# Substitutions in a nanobody against a SchA/CurD-like domain-containing protein

The target was a SchA/CurD-like domain-containing protein from Actinomycetes.

Target sequence: MGNLQRLAIMFRIKPGTEDKVKDLLANYSAPEYVAADGTRMVSTSVFMKGQTVVRMIEIDGNVPALMAHLSQDPNIQHVELELDKYVVEEDRRDASTPEGAREFFFRMGMEHVTTRRAPAGATA

Starting nanobody, numbered sequentially along the chain: QLQLVESGGGLVQAGGSMRLSCAASGSVFSNVMGWHRQAPGKQRELVAAIFLEWIYYDDSVKGRFTISRDNTKNTVYLQMNSLKVEDTAVYYCARFGFLLGGGSYWGQGTQVTVSS

Modelled complex:
């Protein structure tokens, strides 16, 4: 049975870096989509409006396992390091305290409200 | 720069227990933190990982190992019970940056040796 998880984050980027961030997030080489434990990246989407970026990922399996797997891909590593340069300071991961860590999560993380899917058998 | 320092490894008899610690120079709650292990001649494998409220265990350690963290000390733990000779490996703490930005970082590793 599927263990379908959806994660979305929102963050802001520095003024004037919009095209660079769009290029970075749109054009990296595809990673291996299946982790060693069988967890699969089902989809990922990036949306931008001005300096605001929203990223959604749909995962079939274990969230930390997929994140660890993708983080070891050299192209993903490059993307994450470059992206950090463009994120505004207040939206970068920050605190050495539990309060700051929770605040970072609440600032960046988005509540999953609902997912609706068309029934199986819909024509392509 | 996030730094990760493992401790707690050593020699233990099969059936015994050991607790590994990974001290981080920054927050562990909002990062994907994990333990990998590498036996001689084998590829490094993910043993357990924790991110926010999500936890993963490899099937080979499920029920025997427990990952946890203390956010006030910026420390991640791996409690290893019912140890088997095949658990012998260098254990690495890691932080993974996918989706969250920043780099991925590895500690220096700590040796765990399980004798029969």
């Amino acid at each position: 049975m599927g263990n379908l998880q959806r994660l979305a984050i929102m963050f802001r980027i520095k003024p004037g870096t919009e095209d660079k961030v769009k290029d970075l997030l749109a054009n990296y080489s595809a990673p291996e989509y299946v982790a060693a434990d069988g967890t699969r990246m089902v989809s990922t989407s990036v949306f931008m409006k001005g300096q605001t970026v929203v990223r959604m990922i749909e995962i079939d399996g274990n969230v930390p396992a997929l994140m660890a797997h993708l983080s070891q891909d050299p192209n993903i590593q490059h993307v994450e390091l470059e992206l950090d340069k463009y994120v505004v300071e207040e939206d970068r991961r920050d605190a050495s305290t539990p309060e700051g860590a929770r605040e970072f999560f609440f600032r960046m993380g988005m509540e999953h409200v609902t997912t609706r899917r068309a029934p199986a058998g819909a024509t392509a | 720069q996030l730094q990760l320092v493992e401790s707690g490894g050593g020699l233990v008899q099969a059936g015994g227990s050991m607790r590994l610690s990974c001290a981080a120079s920054g927050s562990v709650f909002s990062n994907v933190m994990g333990w990998h292990r590498q036996a001689p001649g084998k590829q490094r494998e993910l043993v357990a990982a924790i991110f926010l409220e999500w936890i993963y265990y490899d099937d080979s350690v499920k029920g025997r190992f427990t990952i946890s963290r203390d956010n006030t000390k910026n420390t991640v733990y791996l409690q290893m019970n019912s140890l088997k000779v095949e658990d012998t490996a260098v254990y690495y703490c890691a932080r993974f940056g996918f989706l969250l930005g920043g780099g991925s970082y590895w500690g220096q590793g700590t040796q765990v040796t399980v004798s029969s």

All structures and binding outcomes described here were predicted by computer, and none was measured.

Round 1. F51V and L52Q, both in the binder's CDR2, were expected to reduce affinity sharply relative to the starting design. F51 had rested against target M67 and L52 against target F105, but the variant could not be placed reliably. Shrinking one hydrophobic side chain and making its neighbor polar probably left this nonpolar surface poorly covered.

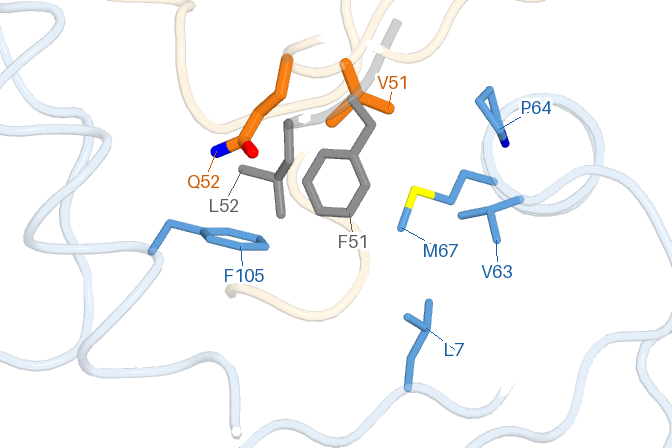
F51V and L52Q beside target L7, V63, P64, M67 and F105, with old side chains in gray, new ones in orange and target residues in blue. The close-ups each come from a single predicted structure, whose polar contacts are dashed; the text counts only contacts that most of the models share.

Round 2. The pairing of L52F in CDR2 with R95G in CDR3 was predicted to be highly damaging, and no dependable binding mode emerged. Phenylalanine may have been too bulky where leucine had met target F105. Binder R95 had no consistent target contact, although glycine there could have loosened the base of CDR3.

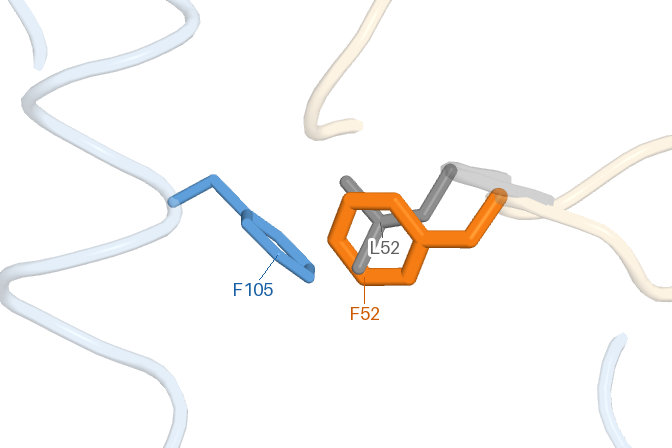
L52F beside target F105.

Round 3. F51I and Y56L in CDR2 were expected to hurt binding severely. F51 had contacted target M67, while Y56 had lain against target D37, N62 and A65. The variant's position was uncertain, but aliphatic side chains plausibly could not replace the broad aromatic faces or the tyrosine's polar tip.

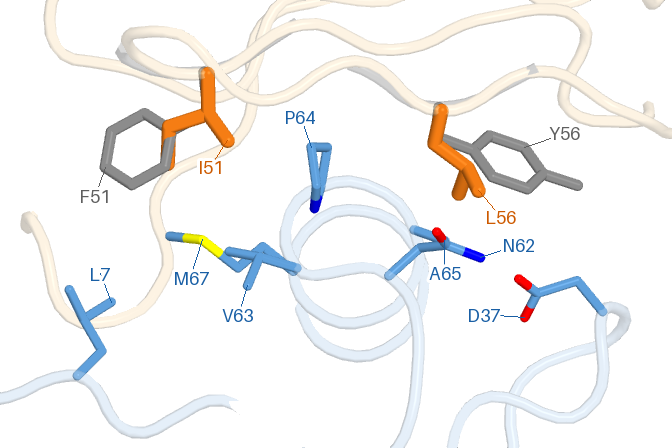
F51I and Y56L overlaid on the earlier design's pose, with target L7, D37, N62, V63, P64, A65 and M67.

Round 4. Together, N31D in CDR1 and G101D in CDR3 were expected to reduce affinity. N31 had made no lasting contact, and G101 had only grazed target E80 and D84. A new carboxylate near those acidic residues would probably be repelled, though the modelled complex was too uncertain to confirm this.

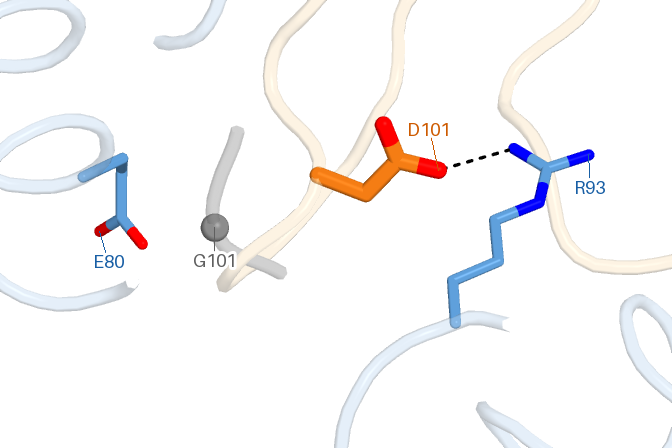
G101D with target E80 and R93.

Round 5. W54Y in CDR2 was predicted to be tolerated, leaving affinity about unchanged. Tyrosine covered target L7, V63 and P64 as tryptophan had, suggesting that a smaller aromatic ring sufficed. New backbone hydrogen bonds from binder L100 and G101 to target R93 brought no evident benefit, and the starting design was retained.

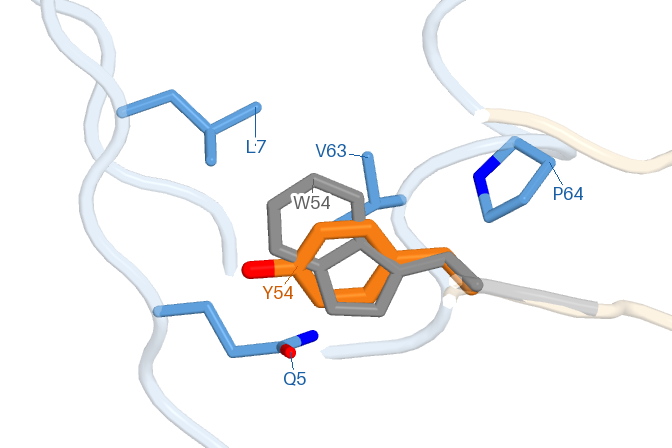
W54Y with target Q5, L7, V63 and P64.

Round 6. Y56F in CDR2 and F98H in CDR3 were expected to reduce affinity greatly, and the variant found no convincing position. Y56F removed the hydroxyl from a ring lying by target D37 and N62. F98 had sat among target I57, M67, L70, S71 and I76, a mostly hydrophobic pocket that probably suited polar histidine less well. Either change could have been responsible.

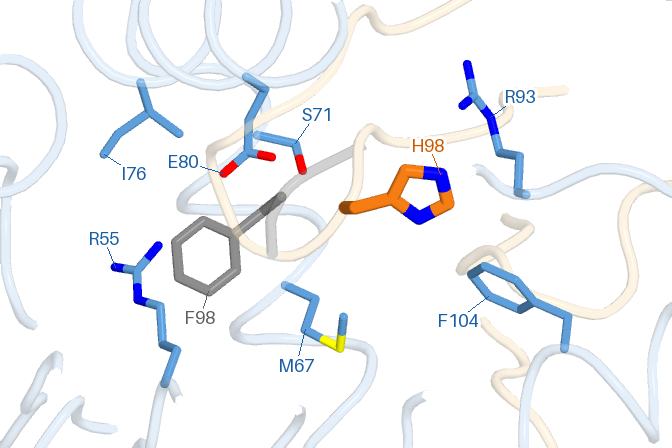
F98H overlaid on the earlier design's pose, with target R55, M67, S71, I76, E80, R93 and F104.

Round 7. S104N in CDR3 was expected to enhance affinity. Serine had only brushed target S71, whereas asparagine lay against this helical residue and hydrogen-bonded to its backbone. The longer amide side chain apparently supplied the necessary reach. Binder S30 also gained contact with target F105, and binder F51 with target P64. This variant became the best design so far.

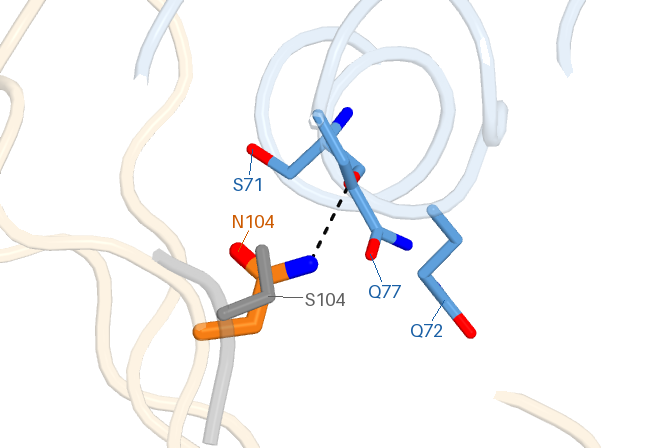
S104N with target S71, Q72 and Q77.

Round 8. Y56L in CDR2 and G97S in CDR3 were predicted to be very damaging, and the complex could not be modelled reliably. Leucine removed the ring that had met target D37, N62 and A65. The backbone of G97 had hydrogen-bonded to target S71, a close approach that even a small side chain might obstruct.

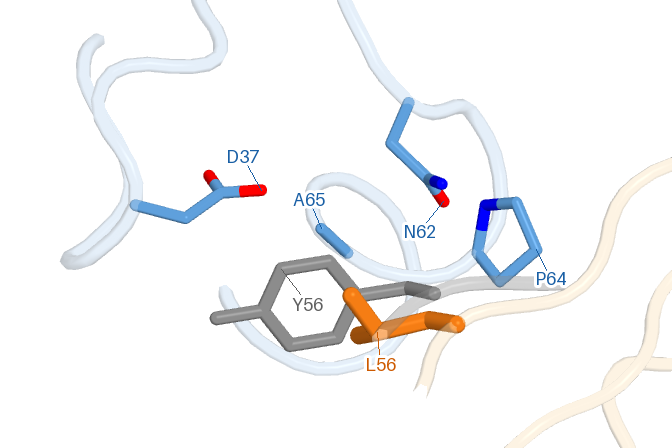
Y56L with target D37, N62, P64 and A65.

Round 9. S30I in CDR1, combined with F96Q in CDR3, was expected to hurt binding. Isoleucine kept serine's contact with target F105 and added target F104. Glutamine stayed against target A68 and S71 and hydrogen-bonded to the latter, but lost target Q72. Binder F98 also lost its backbone hydrogen bond to target S71, so the new interactions may have come at the cost of better ones.

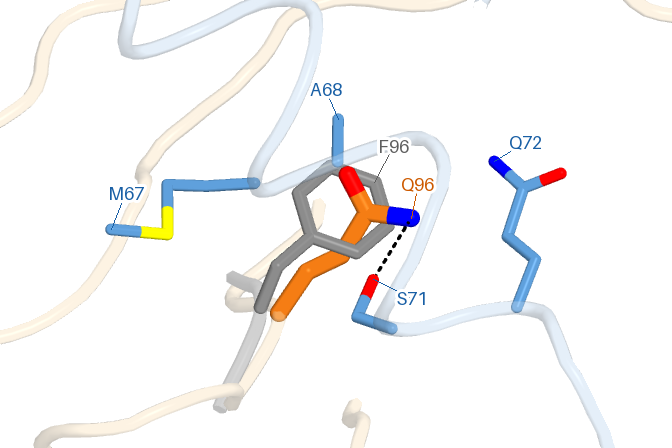
F96Q with target M67, A68, S71 and Q72.

Round 10. The CDR3 substitutions F96G and L100K were expected to reduce affinity. Glycine gave up the ring's packing against target A68, S71 and Q72, leaving only a faint contact with S71. Lysine left leucine's partner, target M67, for target F11 and M108 and a hydrogen bond to the backbone of target D91. These gains apparently did not repay the lost packing along the helix.

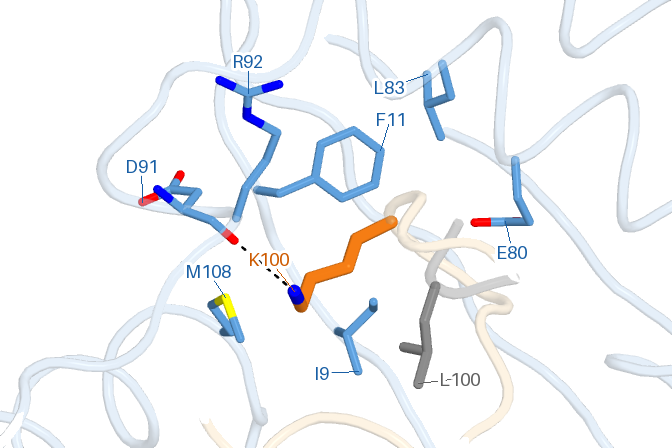
L100K, with the old binder overlaid on the new pose, near target I9, F11, E80, L83, D91, R92 and M108.

Round 11. I55T in CDR2 and N104P in CDR3 were predicted to be severely damaging. Binder position 55 remained peripheral, near target P64. Proline only skimmed the target and could not reproduce asparagine's hydrogen bond to target S71. Binder F98 also lost its packing and hydrogen bond there, and binder L99 lost target L7, suggesting that proline had distorted the loop.

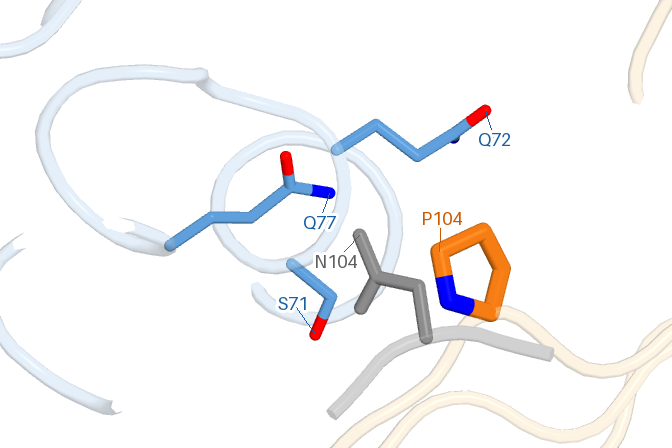
N104P with target S71, Q72 and Q77.

Round 12. Introducing I50D in CDR2 and F96Y in CDR3 was expected to hurt binding. Tyrosine retained the contacts with target A68, S71 and Q72, and aspartate, like isoleucine, scarcely reached target P64, so the direct contacts did not explain the result. An indirect shift was possible, since losses elsewhere included the backbone hydrogen bond from binder F98 to target S71.

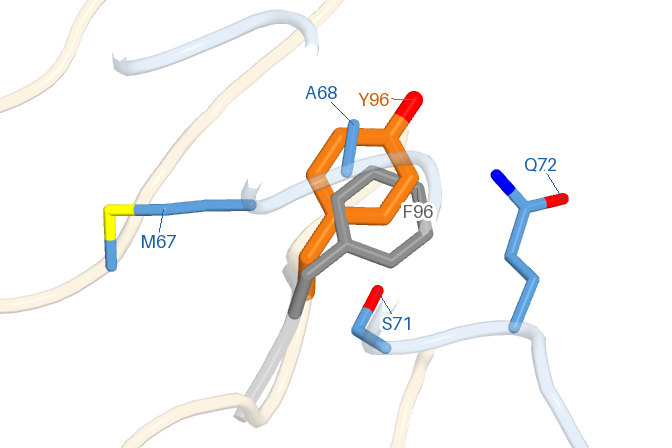
F96Y with target M67, A68, S71 and Q72.

Round 13. F98Y and L99F in CDR3 were predicted to be advantageous. Y98 stayed against target M67, L70, S71 and I76 and also reached target M41. F99 kept leucine's contacts with target L7, I9, R55 and M67 and added target A8 and I57. The backbone hydrogen bonds to target S71 and E80 survived. The larger side chains probably filled the space between helix and strands more completely, although their contributions were not separated. Both joined N104 in the best design so far.

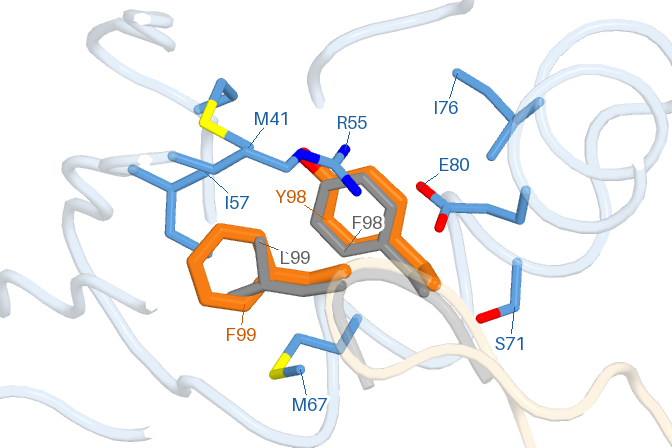
F98Y and L99F with target M41, R55, I57, M67, S71, I76 and E80.

Round 14. Y56N in CDR2 and Y98N in CDR3 were expected to reduce affinity drastically, and no trustworthy arrangement of the complex resulted. Asparagine preserved polarity but was probably too small either to span target D37, N62 and A65 or to fill the pocket around target M67, L70 and I76.

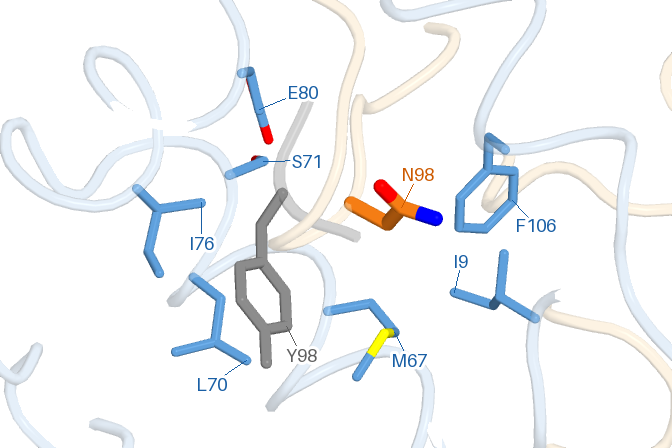
Y98N with target I9, M67, L70, S71, I76, E80 and F106.

Round 15. The CDR1 substitutions F29R and S30G were expected to help binding. Phenylalanine had contacted target A101, whereas arginine lay against target F106, an aromatic partner that can suit its long, cationic side chain. Glycine lightly touched target F105, where serine no longer held a steady contact, and may have let the loop settle differently. Binder W54 gained target Q5 and binder I55 formed a backbone hydrogen bond to target N62, while framework W106 lost target Q72. Both substitutions were carried forward, with neither tested alone.

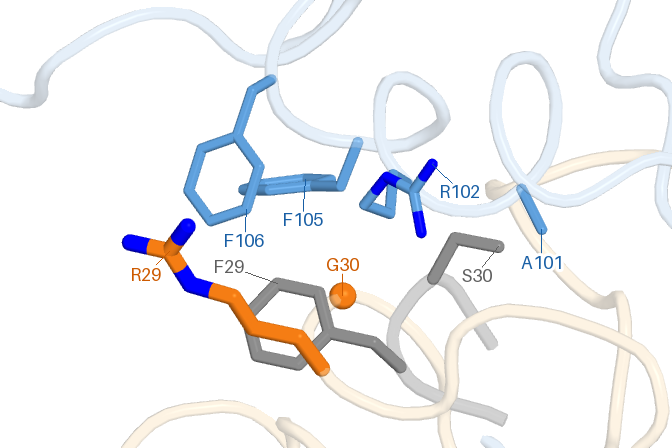
F29R and S30G with target A101, R102, F105 and F106.

Round 16. G26M in CDR1 and N104H in CDR3 were predicted to be damaging. Methionine added only a glancing contact with target A101, where glycine had made no steady one. Histidine rested against target S71 and Q77 without asparagine's hydrogen bond to the S71 backbone, a plausible cause of the decline. Binder F51 and F96 also lost target L7 and Q72, respectively.

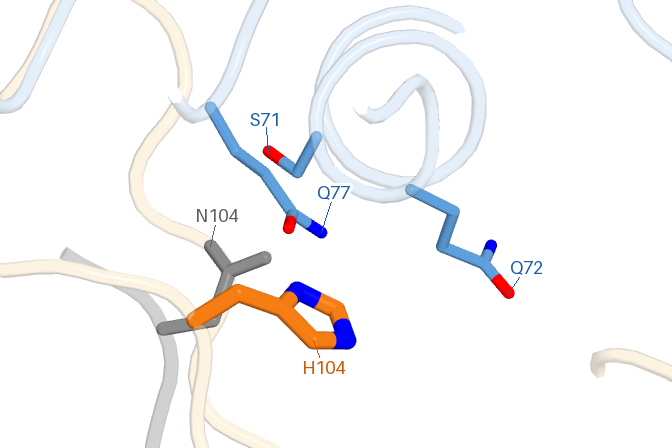
N104H with target S71, Q72 and Q77.

Round 17. Y56R in CDR2 was expected to reduce affinity steeply. Tyrosine had covered target D37, N62 and A65, and this substitution alone left the binder without a reliable placement. Although arginine might in principle have paired with target D37, the site appeared to need the ring's shape more than a complementary charge.

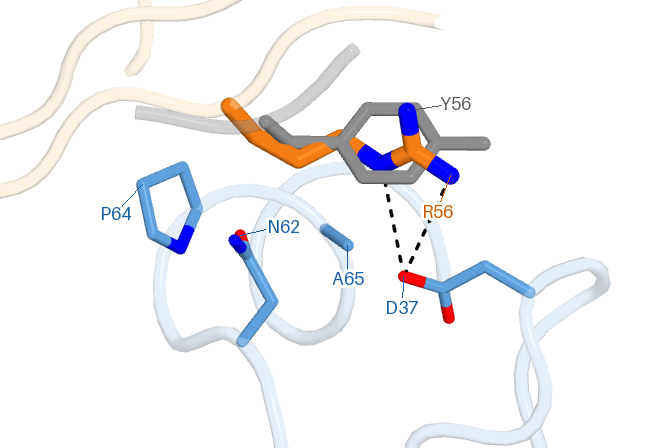
Y56R with target D37, N62, P64 and A65.

Round 18. F99L and N104L in CDR3 were expected to hurt binding. L99 kept the backbone hydrogen bond to target E80 but no longer reached target A8 or I57. L104 met target Q72 and Q77, yet its side chain could not hydrogen-bond to target S71. New hydrogen bonds elsewhere, from binder H36 to target Q72 and binder G101 to target R93, apparently did not compensate.

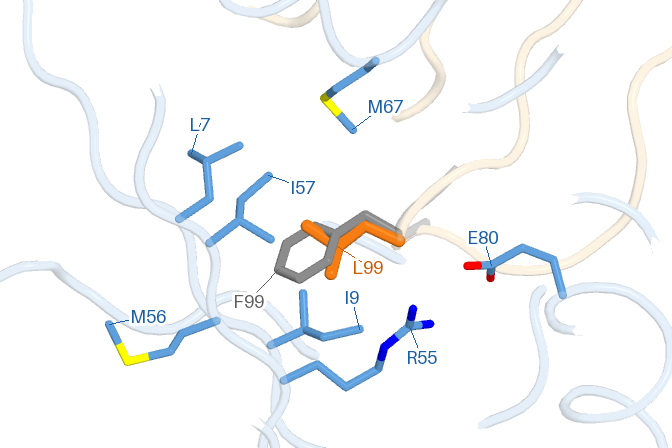
F99L with target L7, I9, R55, M56, I57, M67 and E80.

Round 19. Y98F and L100G in CDR3 were predicted to be strongly damaging. F98 gained target E80 but lost target M41, I57 and the backbone hydrogen bond to target S71. Glycine exchanged leucine's packing against target M67 and F105 for a backbone hydrogen bond to target E80. Since earlier designs had accommodated F98, the missing leucine and a looser loop may have contributed, but this was not isolated.

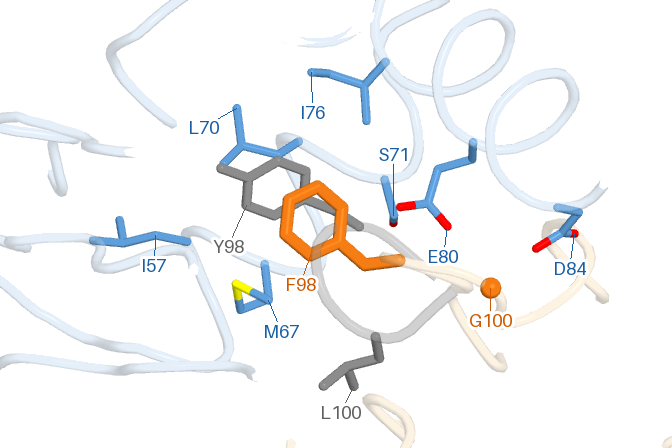
Y98F and L100G with target I57, M67, L70, S71, I76, E80 and D84.

The best design overall came from round 15. It carried F29R, S30G, F98Y, L99F and S104N and was predicted to bind far better than the starting nanobody.

Final sequence: QLQLVESGGGLVQAGGSMRLSCAASGSVRGNVMGWHRQAPGKQRELVAAIFLEWIYYDDSVKGRFTISRDNTKNTVYLQMNSLKVEDTAVYYCARFGYFLGGGNYWGQGTQVTVSS

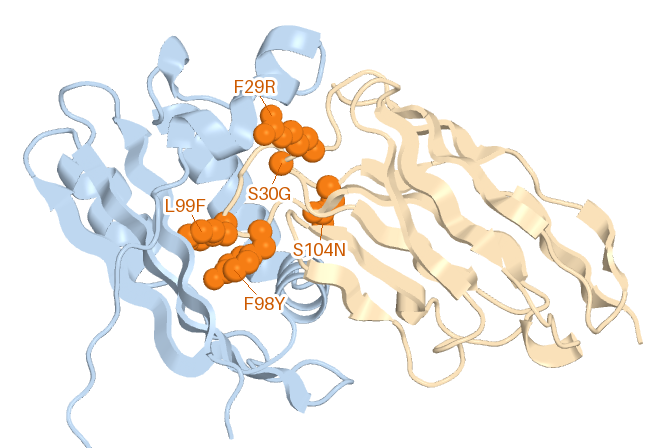
The whole final complex, with the target in pale blue, the binder in pale orange and side chains that differ from the start as orange spheres.

The predictions favored a binder whose CDR3 filled the hydrophobic pocket between the target's strands and the helix bearing M67 and S71. Binder Y98 and F99 did this best as a pair, flanked by phenylalanine at 96 and leucine at 100. Target S71 served as a polar anchor for the backbones of binder G97 and Y98 and for the side chain of N104, the only residue tried at that position that hydrogen-bonded to it.

In CDR2, the predictions favored hydrophobic F51 and L52, either tryptophan or tyrosine at 54, and tyrosine at 56, where every variant carrying a replacement fared far worse. In CDR1, they favored arginine at 29 together with glycine at 30, beside target F105 and F106.

The predictions argued against smaller or much more polar side chains at the hydrophobic contacts, an acidic residue near target E80 and D84, and changes that disrupted hydrogen bonding to target S71, although most of this evidence came from paired substitutions. Extra hydrogen bonds elsewhere did not improve predicted affinity when the central packing was lost.